# Substitutions at the interface of a minibinder with the DBP9 ATP-binding domain

## The starting interface

The starting design is a helical minibinder of 64 residues that sits against the helicase ATP-binding domain of the ATP-dependent RNA helicase DBP9 from Coccidioides immitis. All structures and effects on binding described here are computed, not measured.

Target sequence: IPLVLSGKDVLARAKTGSGKTAAYLLPILQSILQKKIANPTQKSISALILVPTRELAEQVQNAVVSFSSFCGKDIRSANLTQKVSDAVQRAILADLPDIIISTPARAIINTNSSSLSLNDLTHLVIDEADLVLSYGYEQDMQNLAKAIPRGVQTLLMSATLTSEVDALKGLFCRSPVIL

Starting design: ESAMEFLREVFSEEFLENFFDFIKEQAEKGNSEEVYKFLELLLSFLEIFGGDELAEEFFNEFFN

Here is the predicted structure of the unmutated complex.
């Protein structure tokens, strides 16, 4: 039995975020591919990736497109910070993309309007959590926490572990492994 | 303790096989930028979720 399973299994590094990598995409892509194999005709929004800026949202979306190329299945993403009409955005969300990338403010707006369905969500990522808080998204995060279904795996990524980031941990995580 | 053993515990055999097969295909096409981009993704995953020792082992094997 591999040593990695001996009770020192470290599954996530919640306190370390590089801002340059989307390494958390690998487990998300595997989860979505497994879901598509099990239910090939079912569409669902499976992952929500919260980022502090439109620029990081664009970087993450580009990473999804790039790194999904080995998957052999159509992995679809939507970036809610893109400048499109509300009608276009609603249509995109109605087609149930696999991965949603957004700032907290844009996510809560679409949740409140019922355009963004989180009922089938399996993964939540909060990328650059310290910056998310520094940009004033605290209330949006509290509102989003109410919309997240039970059983969602949260990956909290932060370069610094401030008391404010600990509050997000308490809000979204249940008994997290802290790396 | 090898980096590859850790990855096999986290990811399915099919997922890893497809990932590395894609890397091999890009290398055969001469797409070195794509090869390093995918290897760097896996290195970053190991740095965050596997720890510095496994990341260093992977780096030494695939980047040196």
């Amino acid at each position: 039995i591999p040593l990695v399973l001996s009770g020192k299994d470290v599954l996530a590094r919640a306190k370390t975020g590089s801002g340059k990598t989307a390494a958390y995409l690998l487990p998300i892509l595997q989860s979505i591919l497994q879901k598509k194999i099990a239910n090939p005709t079912q569409k669902s929004i499976s992952a929500l990736i919260l980022v502090p800026t439109r620029e990081l949202a664009e970087q993450v979306q580009n990473a999804v497109v790039s790194f999904s190329s080995f998957c052999g299945k159509d992995i679809r993403s939507a970036n809610l910070t893109q400048k499109v009409s509300d009608a276009v955005q609603r249509a995109i969300l109605a087609d149930l993309p696999d991965i949603i990338i957004s700032t907290p403010a844009r996510a809560i707006i679409n949740t409140n309007s019922s355009s963004l369905s989180l009922n089938d969500l399996t993964h939540l990522v909060i990328d650059e959590a310290d910056l998310v808080l520094s940009y004033g998204y605290e209330q949006d995060m509290q509102n989003l926490a109410k919309a997240i279904p039970r059983g969602v795996q949260t990956l909290l990524m932060s370069a610094t572990l401030t008391s404010e980031v600990d509050a997000l941990k308490g809000l979204f995580c249940r008994s997290p492994v802290i790396l | 303790e090898s980096a590859m053993e850790f990855l096999r515990e986290v990811f399915s055999e099919e997922f890893l096989e497809n990932f590395f097969d894609f890397i091999k295909e890009q290398a055969e096409k001469g797409n070195s930028e794509e090869v390093y981009k995918f290897l760097e993704l896996l290195l970053s995953f190991l740095e965050i979720f596997g720890g510095d020792e496994l990341a260093e082992e992977f780096f030494n094997e695939f980047f040196n």

Binder F11, in the loop after helix 1, joins F15 and F19 of helix 2 and L41 and F45 of helix 3 around target L26. Nearby, binder F22 and F38 cover a patch formed by target F67, S69 and F70. Target Q30 makes hydrogen bonds with binder V10 and S12, and target S66 with binder K37. At the margins, binder E9 meets target P2 and binder I48 meets target M157.

Each variant is built on and compared with the parent sequence, meaning the best design up to that point. Substitutions always refer to the binder.

## The hydrophobic face and its margins

F15Y+F45T is predicted to impair binding. Binder Y15 keeps the contacts of the phenylalanine and adds hydrogen bonds to the backbone of target L26 and Q30. The small T45 still touches target L26 but gives up A23 and P27, while binder F49 comes into contact with target V4 and A23. The cost may lie in the missing ring at 45 or in a hydroxyl placed among nonpolar groups at 15.

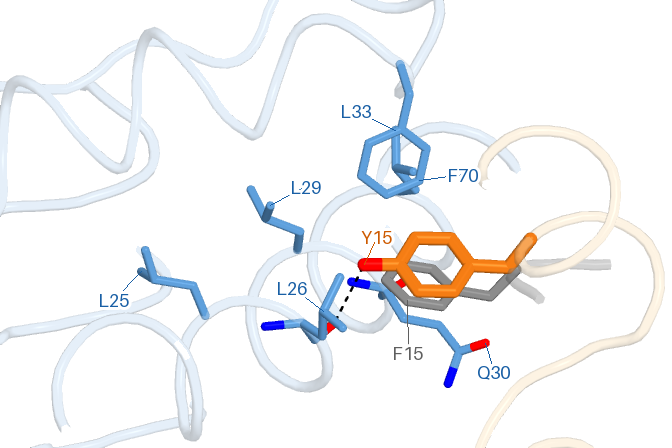
F15Y beside target L25, L26, L29, Q30, L33 and F70, with the old side chain in gray, the new one in orange and target residues in blue. The close-ups each come from a single predicted structure, whose polar contacts are dashed; only those that persist from model to model count as bonds in the text.

E5L+F49R gives a large predicted loss. In the parent sequence, binder E5 has no stable contact and F49 only grazes target V10, Y24 and L179. The variant cannot be placed reliably on the target, so its contacts are unknown, although arginine is plausibly a poor match for those largely nonpolar neighbors.

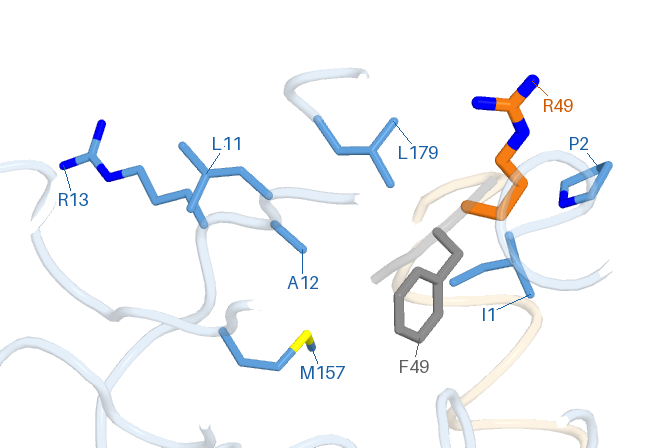
F49R with target I1, P2, L11, A12, R13, M157 and L179.

E9F+F38V is expected to be a much weaker binder. Binder E9 originally rests on target P2, and F38 on target F67 and F70, but no dependable complex emerges once both are replaced. Valine may be too short to cover the two target rings.

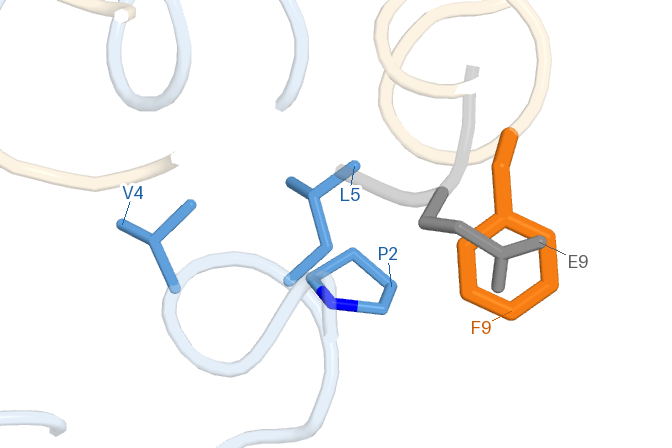
E9F with target P2, V4 and L5.

F38V+D52Y also brings a large predicted loss, again without a well-defined binding mode. Binder D52, in helix 4, has no persistent contact to lose. Suspicion therefore falls on F38V, shared with the previous variant, though neither pair isolates it. The starting design remains the parent sequence.

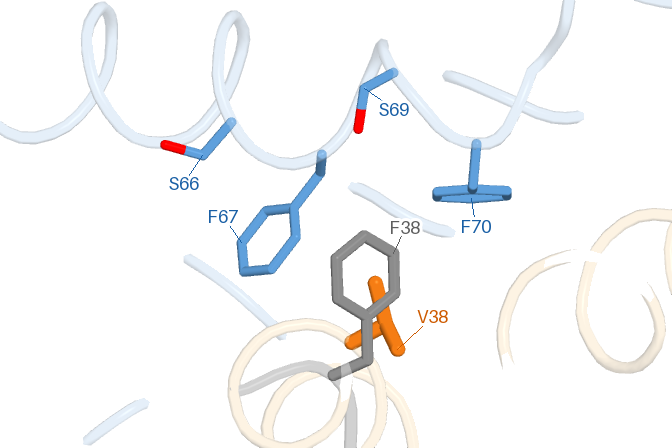
F38V with target S66, F67, S69 and F70.

F19Y+F22Y is predicted to improve binding and becomes the parent sequence. Both helix 2 rings keep their partners, with Y19 on target L26 and F70 and Y22 on target S69 and F70. Elsewhere, binder L41 gains contact with target A23, and binder F49 with target V4. Tyrosine preserves aromatic packing while offering a polar tip to water, which may suit these sites. No new hydrogen bond to the target appears, however, and the local contacts do not explain the gain.

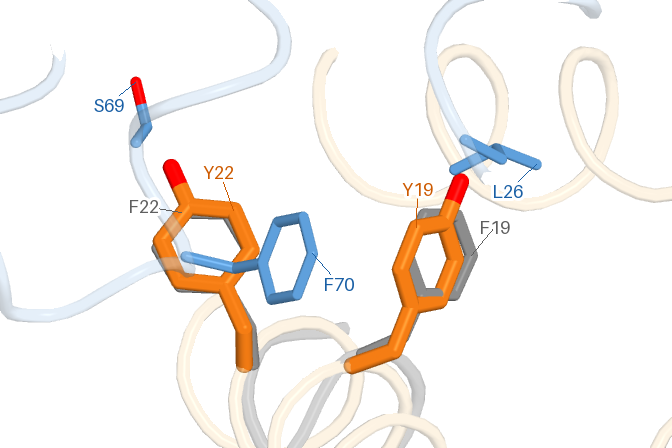
F19Y+F22Y with target L26, S69 and F70.

V10N+L41G yields a predicted gain and is carried forward with the two tyrosines. Binder N10 retains the backbone hydrogen bond to target Q30 and lies against target L5, whereas valine touches P2 and V4. G41 gives up the packing of leucine on target A23, L26 and F67, leaving only glancing contact.

Further along helix 3, binder E47 gains a salt bridge with target K20, binder I48 reaches target A23 and binder F49 reaches target V10, while binder F45 leaves target L26. Removing the leucine may let the helix settle differently against the target, but the effect cannot be assigned to either substitution alone.

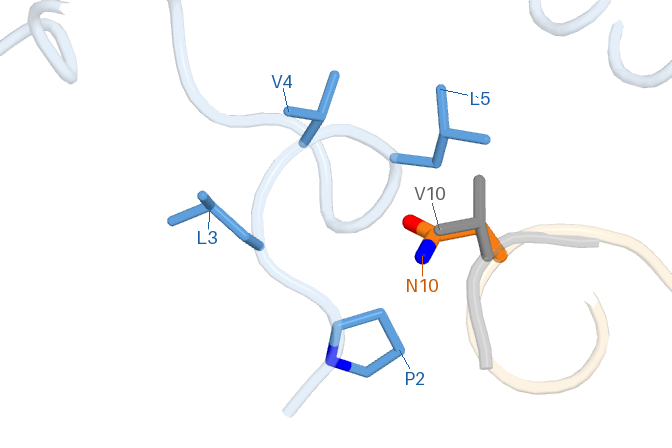
V10N with target P2, L3, V4 and L5.

With Y19M+F38V, the design is expected to be a weaker binder than the new parent sequence. M19 touches target L26 and F70 as the tyrosine does, but V38 loses target F70 and scarcely reaches F67. Binder N18 also loses its contact with target F70. Poorer coverage of the aromatic patch is a likely cause, consistent with the earlier F38V variants.

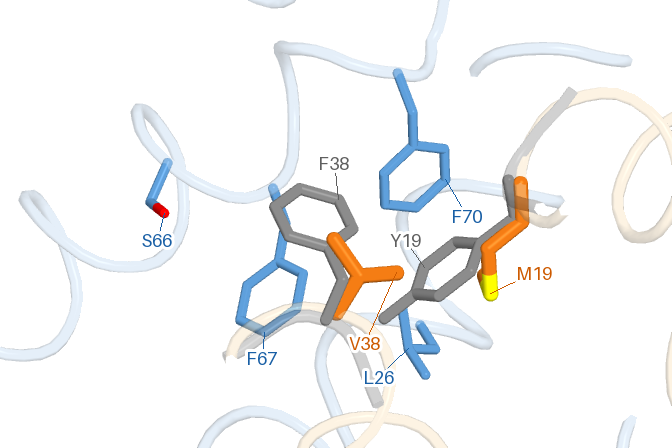
Y19M+F38V with target L26, S66, F67 and F70.

## The loop after helix 1 and the neighboring helices

N10T+F11I is predicted to impair binding severely. T10 trades target L5 for P2 and lacks the backbone hydrogen bond to target Q30. I11 stays on target L26 and Q30 but loses P27, and binder F49 separates from target V10. Both new side chains branch close to the backbone, which may distort this segment, and isoleucine cannot offer proline the flat face of a ring.

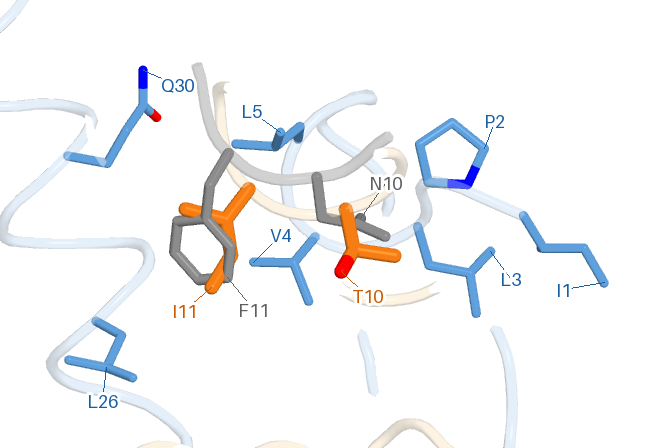
N10T+F11I with target I1, P2, L3, V4, L5, L26 and Q30.

E14V+E47L leaves predicted binding about the same and is not retained. Binder E14 only brushes target I37, and V14 has no lasting contact. L47 replaces the salt bridge to target K20 with packing against the same lysine. Either the charge pair contributes little, as is common near solvent, or the new packing compensates for it.

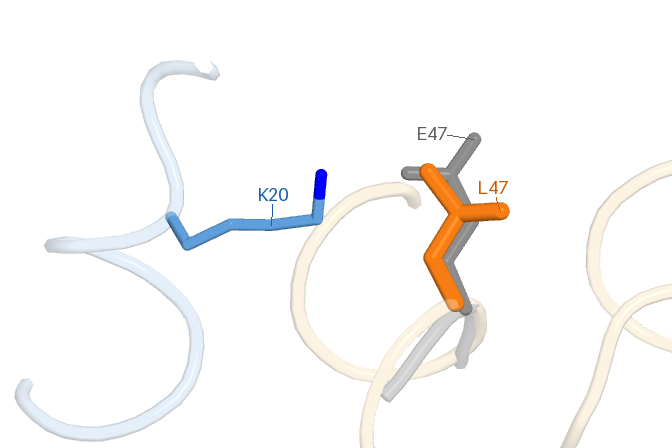
E47L with target K20.

F38M+I48V produces no appreciable predicted change, so the parent sequence stands. M38 keeps contact with both target F67 and F70, while V48 holds target A23 and M157 but no longer reaches K20. Binder K37 gains a hydrogen bond to the backbone of target S66, and binder N18 leaves target F70. Comparison with the F38V variants suggests that position 38 needs nonpolar reach more than aromaticity.

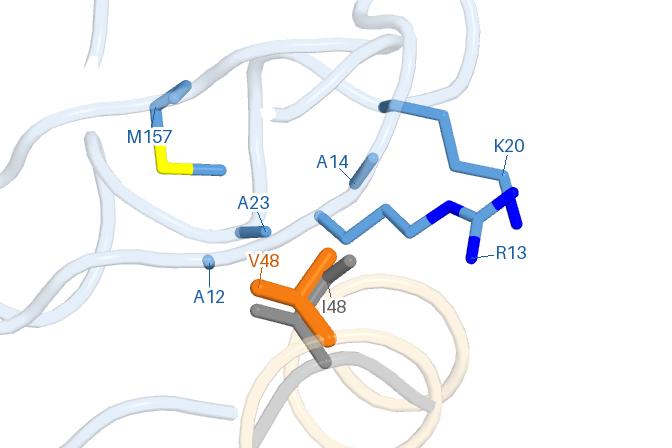
I48V with target A12, R13, A14, K20, A23 and M157.

For F15I+E34P, the predicted loss is large. Binder F15 normally nestles among target L26, L29, Q30, L33 and F70, whereas E34 just skims target S66 and S69. The variant has no trustworthy placement from which to read contacts. Isoleucine may underfill the site at 15, proline may disturb helix 3, or both may contribute.

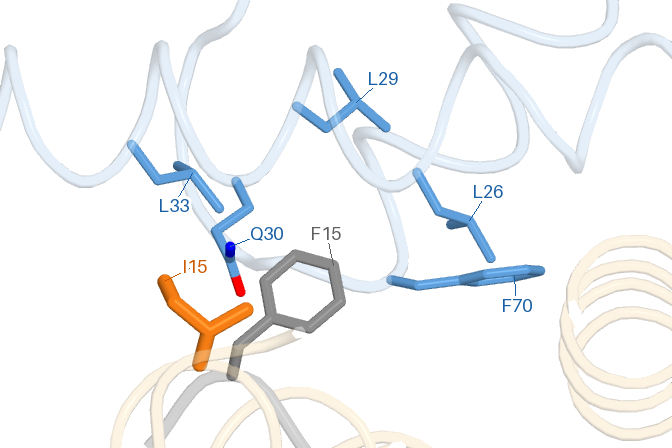
F15I with target L26, L29, Q30, L33 and F70.

F11Q+F45Y is expected to be a far weaker binder. Q11 keeps target Q30 but loses L26 and P27, and the adjacent binder S12 loses a hydrogen bond to target Q30. Y45 stays on target A23 and P27, exchanging L5 for L26. The loop seems the likelier source of the loss, since a polar amide now replaces a ring on a hydrophobic surface, although Y45 may share in it.

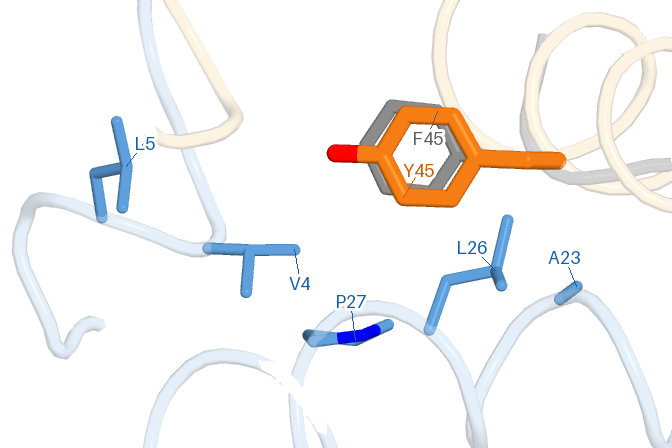
F45Y with target V4, L5, A23, L26 and P27.

## The target's aromatic patch and its polar rim

N18R+K37L is predicted to be roughly neutral and is not carried forward. R18 keeps the contact of asparagine with target F70, extends to C71 and forms hydrogen bonds to the backbone of both. L37 remains on target F67 but cannot make the lysine's hydrogen bond to target S66. The changes may offset each other, or these polar contacts may be worth little in competition with water.

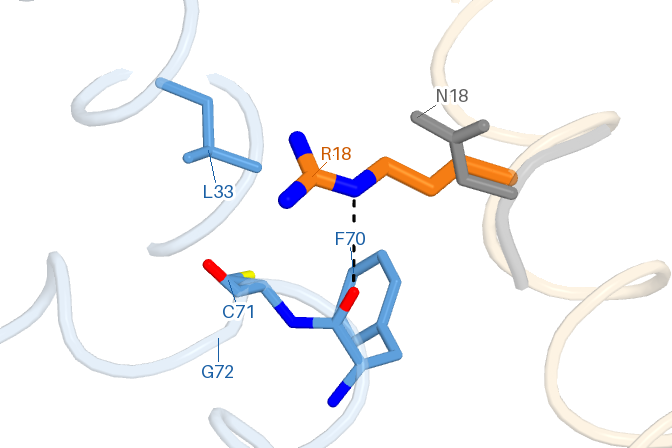
N18R with target L33, F70, C71 and G72.

Y22K+L42K results in a large predicted loss. In the parent sequence, Y22 lies over target S69 and F70, and L42 has only marginal contact with target L26. The modelled variant is too uncertain to show what replaces these contacts. Losing the ring at 22 could be costly, and a charge at 42 could disrupt the binder's own hydrophobic packing.

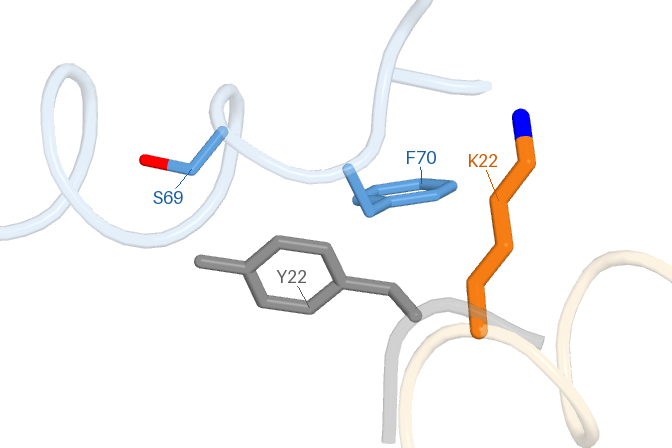
Y22K with target S69 and F70, the variant being superimposed on the pose of the parent sequence.

E34R+I48V is expected to bind about as well as the parent sequence, which is kept. Where E34 hardly meets the target, R34 forms hydrogen bonds to target S66 and S69, and binder K37 gains packing on target S66. V48 again keeps target A23 and M157 while losing K20. Its presence in two neutral pairs suggests that valine is tolerated, and the extra hydrogen bonds bring no evident net benefit.

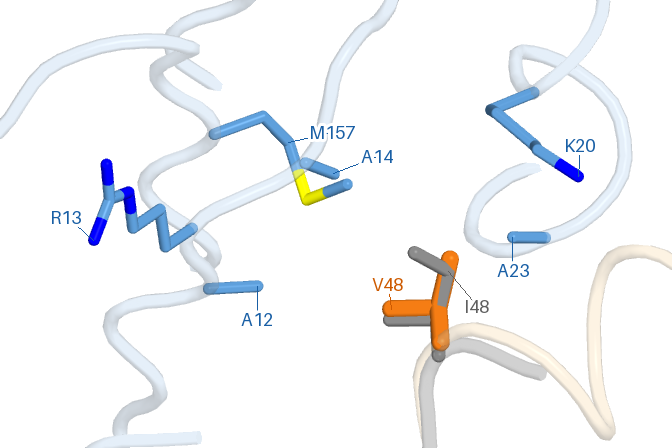
I48V with target A12, R13, A14, K20, A23 and M157.

F15W+F38R is predicted to impair binding greatly. W15 keeps target L26, Q30 and F70 but loses L29 and L33, as though the larger ring cannot seat as fully. R38 stays on target F67 and adds hydrogen bonds to S69 and the S66 backbone, but loses F70. Binder N18 and Y22 also lose target F70 and S69, respectively. The new polar contacts apparently do not make up for the lost packing.

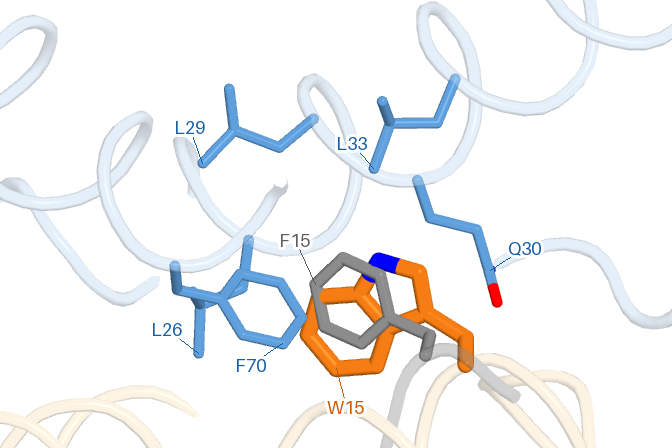
F15W with target L26, L29, Q30, L33 and F70.

N18I+E34D makes little difference to predicted binding and is not adopted. I18 rests on target F70 just as asparagine does, and the shorter D34 gives up only faint contact with target S66 and S69. Both positions appear to accept varied side chains.

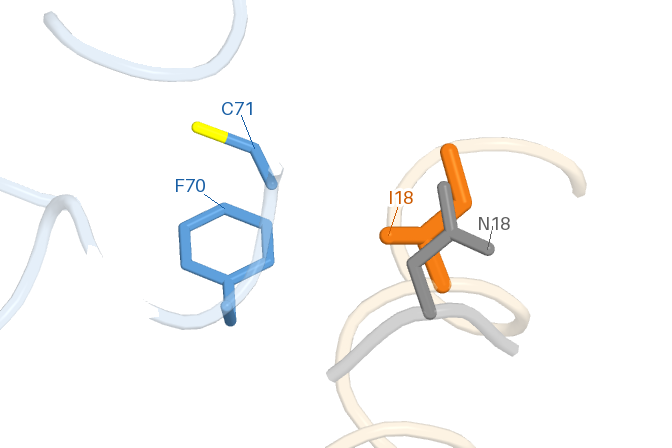
N18I with target F70 and C71.

## The interface as a whole

The best design is V10N+F19Y+F22Y+L41G. It is expected to be a much stronger binder than the starting design, and its interface is modelled with confidence.

Final design: ESAMEFLRENFSEEFLENYFDYIKEQAEKGNSEEVYKFLEGLLSFLEIFGGDELAEEFFNEFFN

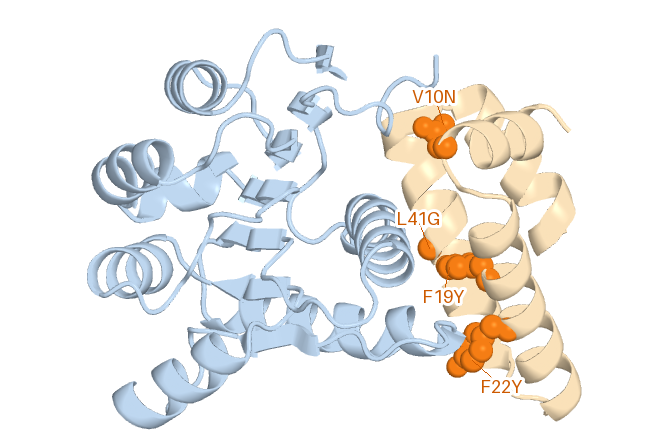
The whole final complex, with the target in pale blue, the binder in pale orange and side chains that differ from the starting design as orange spheres.

The predictions favor a broad, largely aromatic binder face over target L26, P27, F67 and F70. Phenylalanine is preferred at binder positions 11 and 15, and position 38 calls for a long nonpolar side chain, either phenylalanine or methionine. Binder F45, I48 and F49 extend this face across target A23, with valine also accepted at 48, and binder N10 and S12 maintain the hydrogen bonds to target Q30. On the binder, Y19 with Y22 and N10 with G41 are favored as pairs, their individual contributions being unresolved.

Binder positions 14, 18, 34, 37 and 47 appear more permissive, apart from a possible cost of proline at 34, and adding hydrogen bonds at the rim brings no predicted gain. Although every substitution comes with a partner, the predictions argue against removing the rings at binder 11, 22 or 45, reshaping F15, shortening 38 to valine, or placing positive charge at 22, 38, 42 or 49.